The target is a bacterial rhodanese-domain protein, or one domain of it: MNKVITREQIKDNLDQKKNMIIVEALPKKYFDTEHLPGALNIPHDEIGQKASEILPEKDAFIVVYCASTGCENSKIATDTLRNMGYTNAFEYVEGKEHWLEKKFPLEVTK

The starting binder is a 124-residue nanobody: EVQLVESGGGLVQPGGSLRLSCAASGFRIIFVLNIGWVRRAPGKGEELVARINIPLGTTSYADSVKGRFTISADISKNTAYLQMNSLRVEDTAVYYCAKSSDQDADSPSYDDYWGQGTLVTVSS

This is the structural model for those sequences.
């Protein structure tokens, strides 16, 4: 069973400026349009190639999300990260749509 | 108001091509898991001809159209497309764009919302 984290826990950690890495597992076009505050983009099918450079600390607290509850990109990405030794990777299962239900802030790349 | 508006149908000869568009408004396709094209021919039931999983980018096709039809989506335009090549008389139908409300990507249902349809007639 994958470790999971809730929208409220993510928001609280952001408000308290705790050490948390947020990863959006969607294609770059999705990320550039809007993403969670401070998030990095690693598309789900690029985790194996890019994670070691972008996420150098294997014990880092990492949160992975994608578009909505049925979106498999975040589960695939989280499973891949855990198989690579990122043991503190958590999935925000409900994703960006759920974040928007509370009108929580988003960032844009441009 | 949630809408899907199909366009691009028309009369075309066998062997011809058409591109159908499905413009979405009132919701964002980036939050929809699957969009599909369903067709209804006179006196026949519904056939799901193409499906795309929007976040993954994966596609599937009915055997009757495989190799001839291509589904795609442009999230910046909030629009899905069906490119239909090598059209045959049996492709004559009203084509509907549908979205899935099913959170299970393995077996999506396409009963939740259909547009008005666009007629494709393939004949000499």
């Amino acid at each position: 069973m994958n470790k999971v984290i809730t929208r409220e826990q993510i928001k609280d950690n952001l408000d308290q400026k705790k050490n948390m890495i947020i990863v959006e597992a969607l294609p770059k076009k999705y990320f550039d349009t809007e993403h969670l505050p401070g998030a990095l983009n690693i598309p789900h099918d690029e985790i194996g190639q890019k994670a070691s450079e972008i996420l150098p600390e294997k014990d880092a607290f990492i949160v992975v999300y994608c578009a909505s509850t049925g979106c498999e990109n975040s589960k695939i990405a989280t499973d891949t990260l855990r198989n690579m030794g990122y043991t503190n990777a958590f999935e925000y299962v409900e994703g960006k749509e759920h974040w928007l239900e509370k009108k929580f802030p988003l960032e844009v790349t441009k | 108001e949630v809408q899907l508006v199909e366009s691009g149908g028309g009369l075309v000869q066998p062997g011809g091509s058409l591109r159908l568009s499905c413009a979405a408004s009132g919701f964002r396709i980036i939050f929809v898991l699957n969009i599909g094209w369903v067709r209804r021919a006179p006196g026949k039931g519904e056939e799901l001809v193409a499906r795309i999983n929007i976040p993954l980018g994966t596609t599937s096709y009915a055997d009757s159209v495989k190799g001839r039809f291509t589904i795609s989506a442009d999230i910046s335009k909030n629009t899905a497309y069906l490119q239909m090549n090598s059209l045959r008389v049996e492709d004559t139908a009203v084509y509907y764009c549908a979205k899935s409300s099913d959170q299970d990507a393995d077996s999506p249902s396409y009963d939740d919302y259909w547009g008005q349809g666009t007629l494709v007639t393939v004949s000499s």

The site combines target helices, which carry Lys29, Tyr30, Glu72, Asn73, Lys96, Glu97 and Leu100, with loops that include Glu34, His44 and Ala67 to Cys71. The nanobody meets it with its three binding loops, CDR1, CDR2 and CDR3, and with framework residue Ile75. Numbering runs sequentially along each chain and follows no antibody scheme.

All structures and binding effects here come from computation rather than experiment. Each step makes one or more swaps in the parent sequence, the best binder so far, and is compared with it.

## Step 1: Across three loops

Binder Phe31 rests against target Ala67, Lys96, Glu97 and Leu100, and binder Leu56 against target His44, Glu72 and Asn73. Binder Gln103 hydrogen-bonds to the target's Gly70 backbone. What does Phe31Tyr + Leu56Thr + Gln103His do?

Computed binding goes down sharply, and the nanobody can no longer be placed reliably. With three contacts altered at once, no single swap can take the blame.

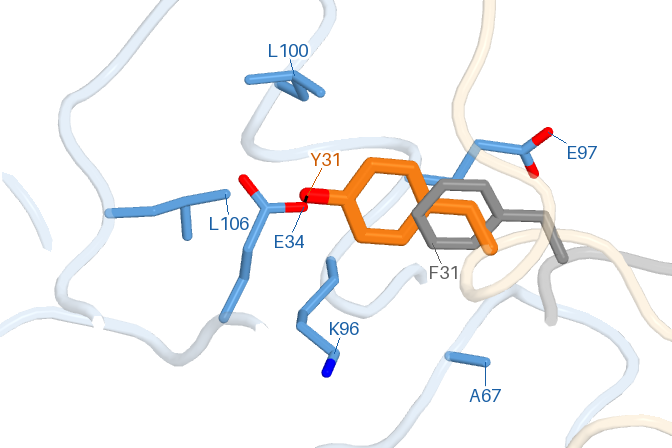
Phe31Tyr near target Ala67, Lys96, Glu97 and Leu100, with the old side chain gray, the new one orange and target residues blue. Each close-up shows one of several predicted models, with close polar atoms joined by dashes; the text follows the consensus of the predictions, so the two can differ.

## Step 2: CDR1 and CDR3

Binder Arg28 forms a salt bridge with target Glu34, Phe31 covers the patch around target Leu100, and Ala105 grazes target Glu72. How does Arg28Thr + Phe31His + Ala105Asn fare?

Predicted affinity is far lower, with no dependable binding arrangement. Histidine is smaller and more polar than phenylalanine and may cover the patch poorly, though the other swaps could contribute.

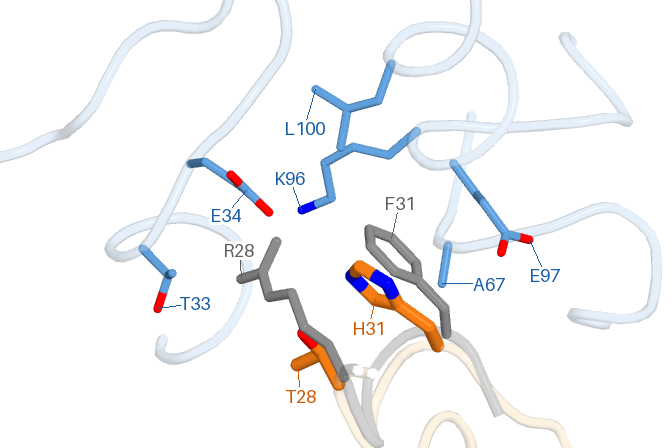
Phe31His and Arg28Thr, laid onto the parent's pose, near target Glu34, Lys96 and Leu100.

## Step 3: An amide at 31

What if Phe31Asn alone replaces the ring lying against target Ala67, Lys96, Glu97 and Leu100?

The swap is predicted to be very damaging, and the complex becomes uncertain. Even lysine and glutamate have nonpolar stretches of side chain, so this patch probably suits a broad hydrophobic ring better than a short amide.

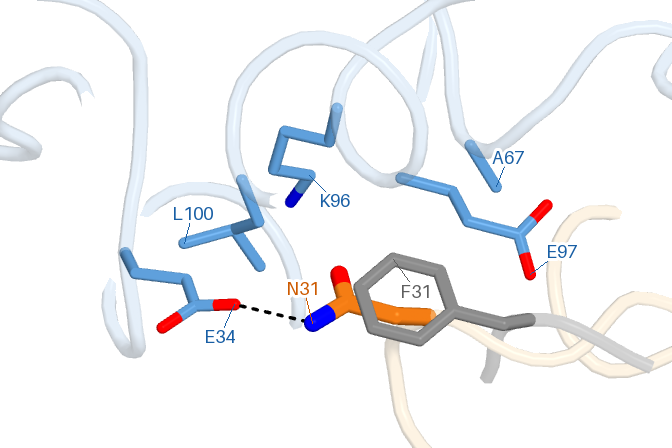
Phe31Asn among target Ala67, Lys96, Glu97 and Leu100.

## Step 4: Along CDR1

On either side of Phe31 and its patch, binder Ile30 touches target Tyr30 and binder Leu33 touches target Gly70 and Cys71. What follows from Ile30Tyr + Phe31Asn + Leu33Tyr?

The combination is predicted to weaken binding greatly, leaving no trustworthy placement. Phe31Asn does this by itself, so we learn only that the two tyrosines fail to compensate.

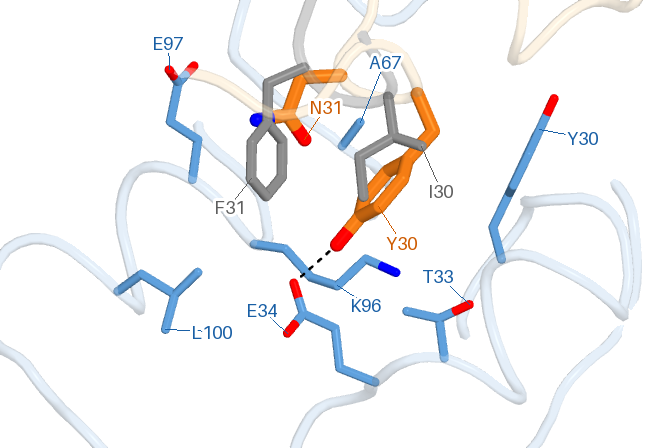
Binder swaps Phe31Asn and Ile30Tyr near target Tyr30, Glu34 and Leu100.

## Step 5: A ring at 28

Arg28Tyr puts a neutral ring where the binder pairs with target Glu34. Which way does the prediction move?

Computed binding falls steeply, and no clear pose emerges. The charge pair is necessarily lost, but a poor fit for the bulky, rigid ring may be the real cost.

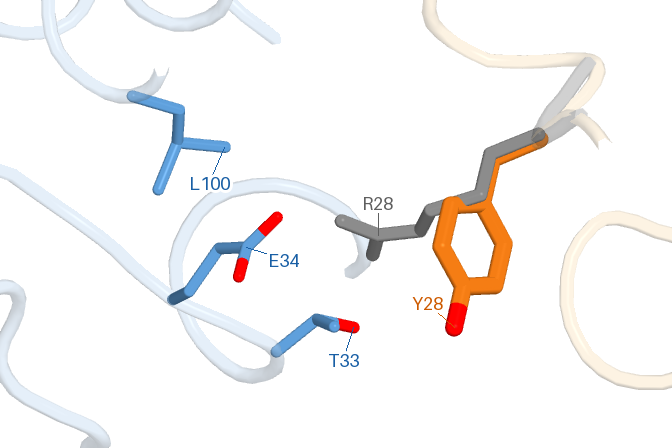
Arg28Tyr, overlaid on the parent's pose, beside target Thr33, Glu34 and Leu100.

## Step 6: Positions 28, 54 and 106

Binder Arg28 pairs with target Glu34, Ile54 makes a backbone hydrogen bond to target Tyr30, and Asp106 has no lasting partner. What comes of Arg28His + Ile54Leu + Asp106Asn?

The set is predicted to be tolerated, with binding about level, and the parent sequence stays. Leu54 keeps the backbone bond, His28 has no stable contact, and Phe31 loses touch with target Ala67. The salt bridge thus appears dispensable, at least alongside these swaps.

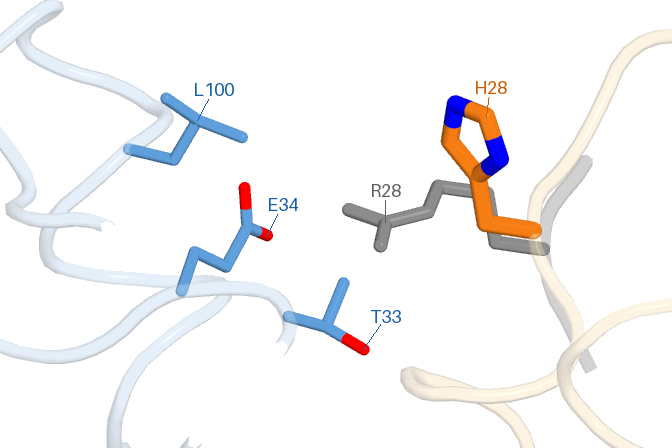
Arg28His beside target Thr33, Glu34 and Leu100.

## Step 7: Changes of size

Leu33Phe + Ile54Val + Ala105Gly enlarges the residue on target Gly70 and Cys71 and shrinks those by target Tyr30 and Glu72. How does the interface respond?

Predicted affinity is much lower, and the binding geometry is unresolved. Phenylalanine might crowd the target loop, or glycine might loosen CDR3, but this step cannot separate them.

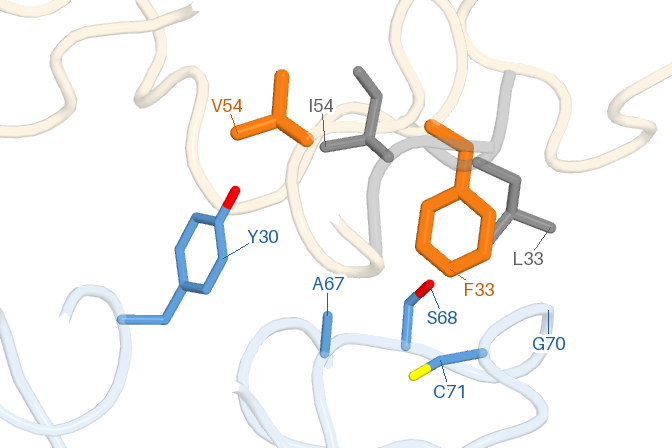
Leu33Phe and Ile54Val near target Tyr30, Gly70 and Cys71.

## Step 8: A charge in CDR2

Binder Gly57 has no side chain and no consistent contact with the target. What does Gly57Asp change?

Computed binding goes up substantially, and this variant becomes the parent sequence. Asp57 forms a salt bridge with target Lys29, which stops touching binder Ile75. The new charge pair probably outweighs that lost packing.

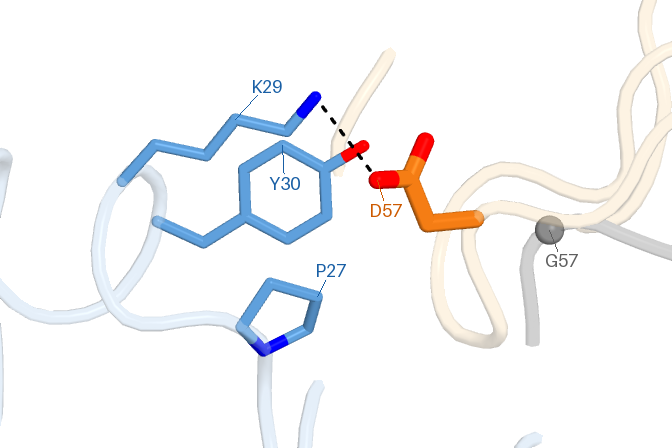
Gly57Asp with target Pro27, Lys29 and Tyr30.

## Step 9: Positions 28, 55 and 103

In CDR2, Pro55 sits against target Cys71 and makes a backbone hydrogen bond to target Asn73. Binder Arg28 and Gln103 engage target Glu34 and Gly70, respectively. Where does Arg28His + Pro55Met + Gln103Tyr lead?

It is predicted to impair binding severely, with no reliable complex. Since His28 is tolerated in step 6, the other two swaps are the likelier causes.

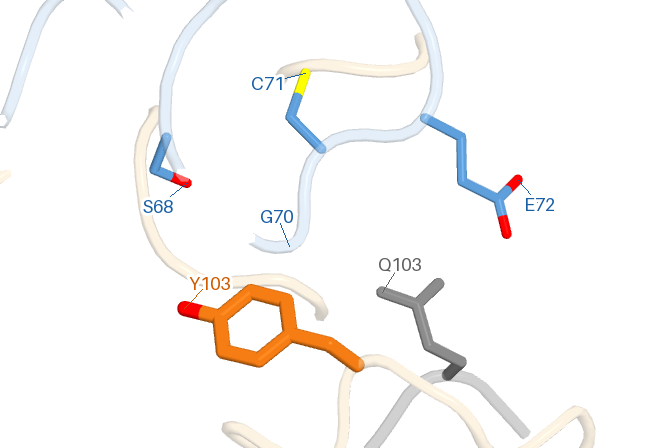
Gln103Tyr, placed on the parent's pose, near target Gly70, Cys71 and Glu72.

## Step 10: Within CDR3

Binder Gln103 bonds to the target's Gly70 backbone, while binder Asp102 and Asp111 lack steady partners. What would you expect of Asp102Arg + Gln103Ser + Asp111Phe?

Predicted affinity is higher, and all three swaps carry forward. Ser103 hydrogen-bonds to target Glu72, a natural partner for a hydroxyl. Arg102 and Phe111 make no lasting target contact but may alter the loop's charge or shape usefully, so the credit belongs to the set.

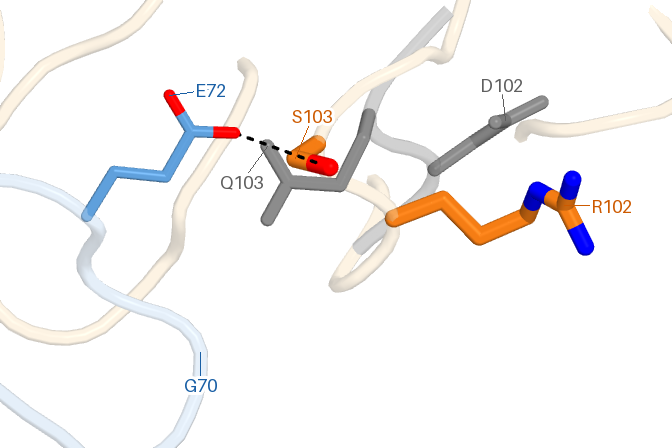
Gln103Ser and Asp102Arg with target Gly70 and Glu72.

## Step 11: Smaller side chains

Binder Arg28, Ile54 and Ser103 meet target Glu34, Tyr30 and Glu72, respectively. What happens with Arg28Asn + Ile54Thr + Ser103Gly?

Computed binding drops a long way, and the pose is uncertain. Glycine has no hydroxyl for the target's Glu72, and threonine offers its Tyr30 less nonpolar surface, so several losses may add up.

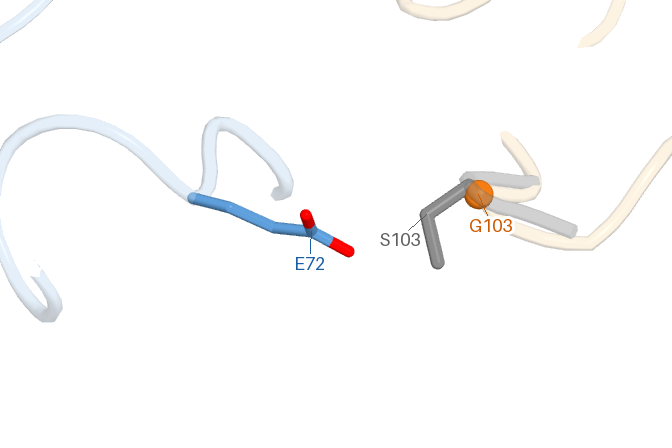
Ser103Gly, superimposed on the parent's pose, beside target Glu72.

## Step 12: Tyrosine at 55

How does Pro55Tyr alone affect the position that meets target Cys71 and Asn73?

A large loss of binding is predicted, with no convincing placement. Proline is compact and restricts the backbone, so tyrosine may both crowd the site and relax the shape of CDR2.

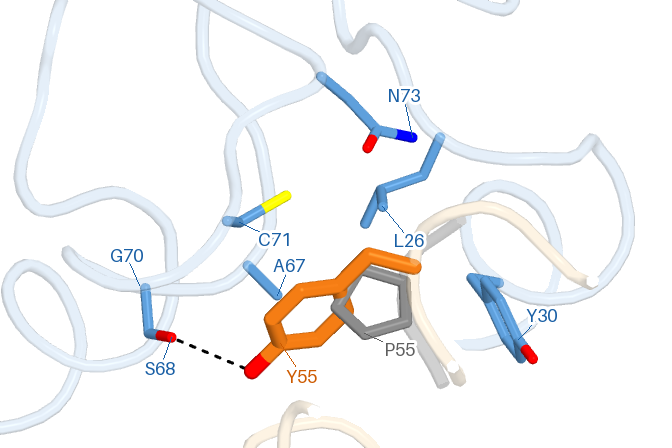
Pro55Tyr near target Leu26, Cys71 and Asn73.

## Step 13: An amide at 56

Binder Leu56 now leans on target His44. What is the effect of Leu56Asn, similar in size but polar?

Predicted affinity is far lower. Asn56 only brushes target His44 and Asn73, which suggests that leucine's nonpolar packing is what serves this position.

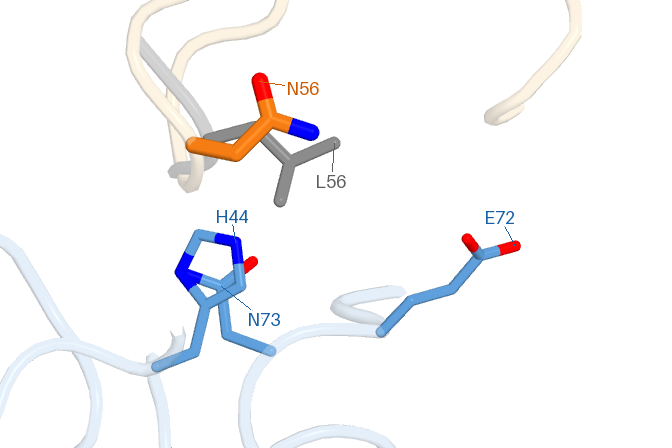
Leu56Asn with target His44, Glu72 and Asn73.

## Step 14: Positions 33 and 52

Binder Leu33 lies on target Gly70 and Cys71, and Ile52 in CDR2 has no regular contact. How does Leu33Gln + Ile52Phe turn out?

The pair is predicted to strengthen binding and joins the parent sequence. Gln33 keeps the packing and adds hydrogen bonds to target Ser68 and the Cys71 backbone, while Phe52 just reaches target Tyr30. Binder Asp57 and Ser103 also gain packing against target Pro27 and Glu72, respectively. An amide that satisfies the loop's polar groups is a plausible reason, although neither swap is tested alone.

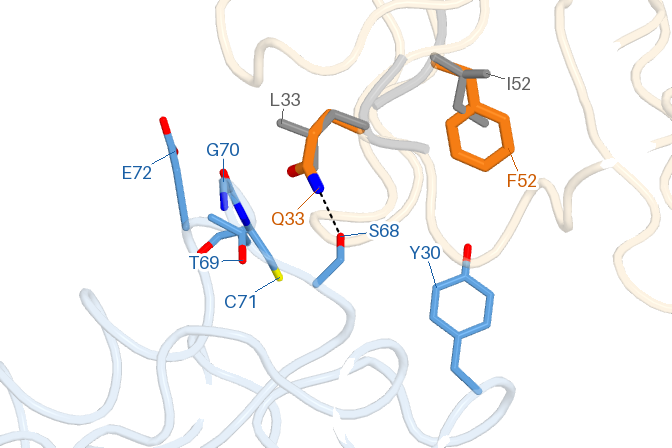
Leu33Gln and Ile52Phe near target Tyr30, Ser68, Gly70 and Cys71.

## Step 15: Isoleucine at 55

Pro55Ile offers a branched, nonpolar side chain where proline meets target Cys71 and Asn73. How does it compare?

The swap is predicted to be highly damaging, and no firm pose results. Hydrophobic character alone apparently cannot stand in for proline's shape.

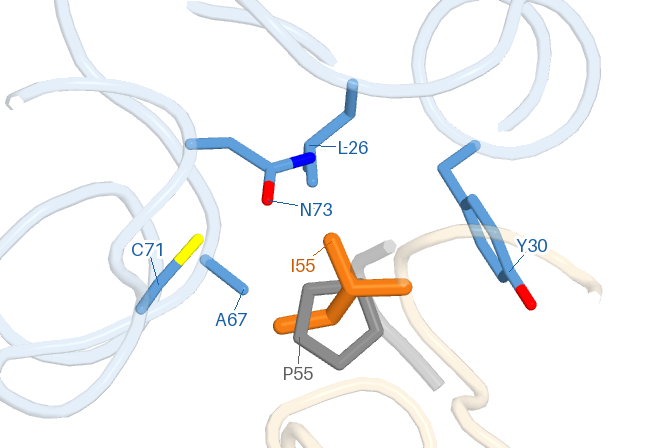
Pro55Ile among target Leu26, Tyr30, Cys71 and Asn73.

## Step 16: Histidine at 55

What about Pro55His, which brings a polar ring to the same contacts with target Cys71 and Asn73?

Computed binding goes down, though less than with isoleucine. His55 keeps both contacts and also reaches target Leu26 and Ala67, but binder Gln33 loses both hydrogen bonds and its packing on target Gly70. The local gain seems to cost more in the neighboring loop.

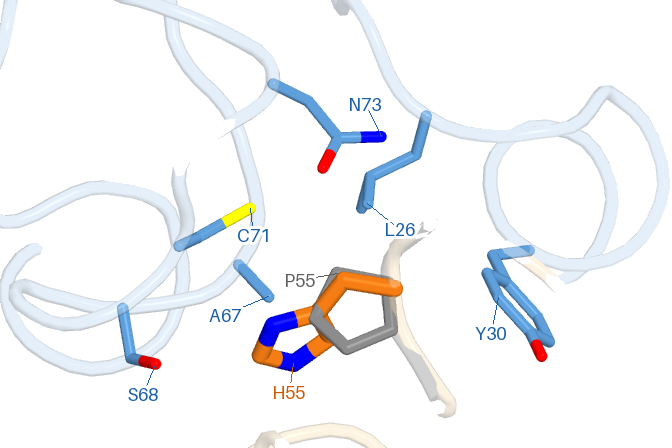
Pro55His near target Leu26, Ala67, Cys71 and Asn73.

## What the predictions favor

The best design carries Leu33Gln + Ile52Phe + Gly57Asp + Asp102Arg + Gln103Ser + Asp111Phe, with a confidently modelled interface and far higher predicted affinity than the start.

Its sequence is: EVQLVESGGGLVQPGGSLRLSCAASGFRIIFVQNIGWVRRAPGKGEELVARFNIPLDTTSYADSVKGRFTISADISKNTAYLQMNSLRVEDTAVYYCAKSSRSDADSPSYFDYWGQGTLVTVSS

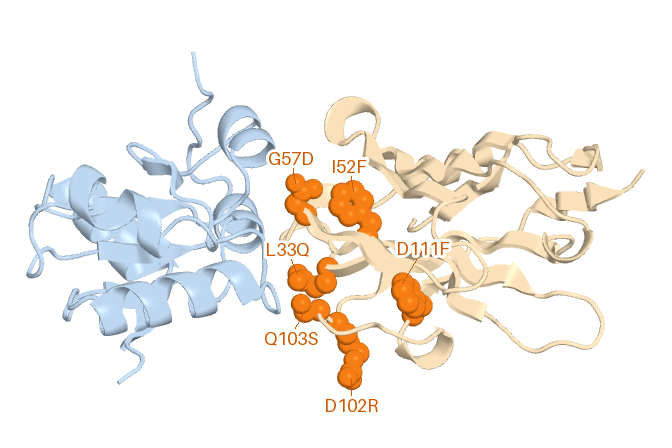
The final complex, with the target pale blue, the binder pale orange and side chains that differ from the start as orange spheres.

The predictions favor a nonpolar foundation: binder Phe31 on the patch around target Leu100, Pro55 against target Cys71, and Leu56 on target His44. Binder isoleucines 30, 54 and 75 gather around target Tyr30.

Around these, they favor well-matched polar groups. The clearest case is an acidic residue at 57 facing target Lys29. An amide at 33 for target Ser68 and Cys71, and a small hydroxyl at 103 for target Glu72, are supported only as parts of combined swaps. Binder Arg28 pairs with target Glu34, although histidine is tolerated there in one combination.

They disfavor asparagine at 31 or 56, tyrosine at 28, and every tested replacement of Pro55, even one that touches more of the target.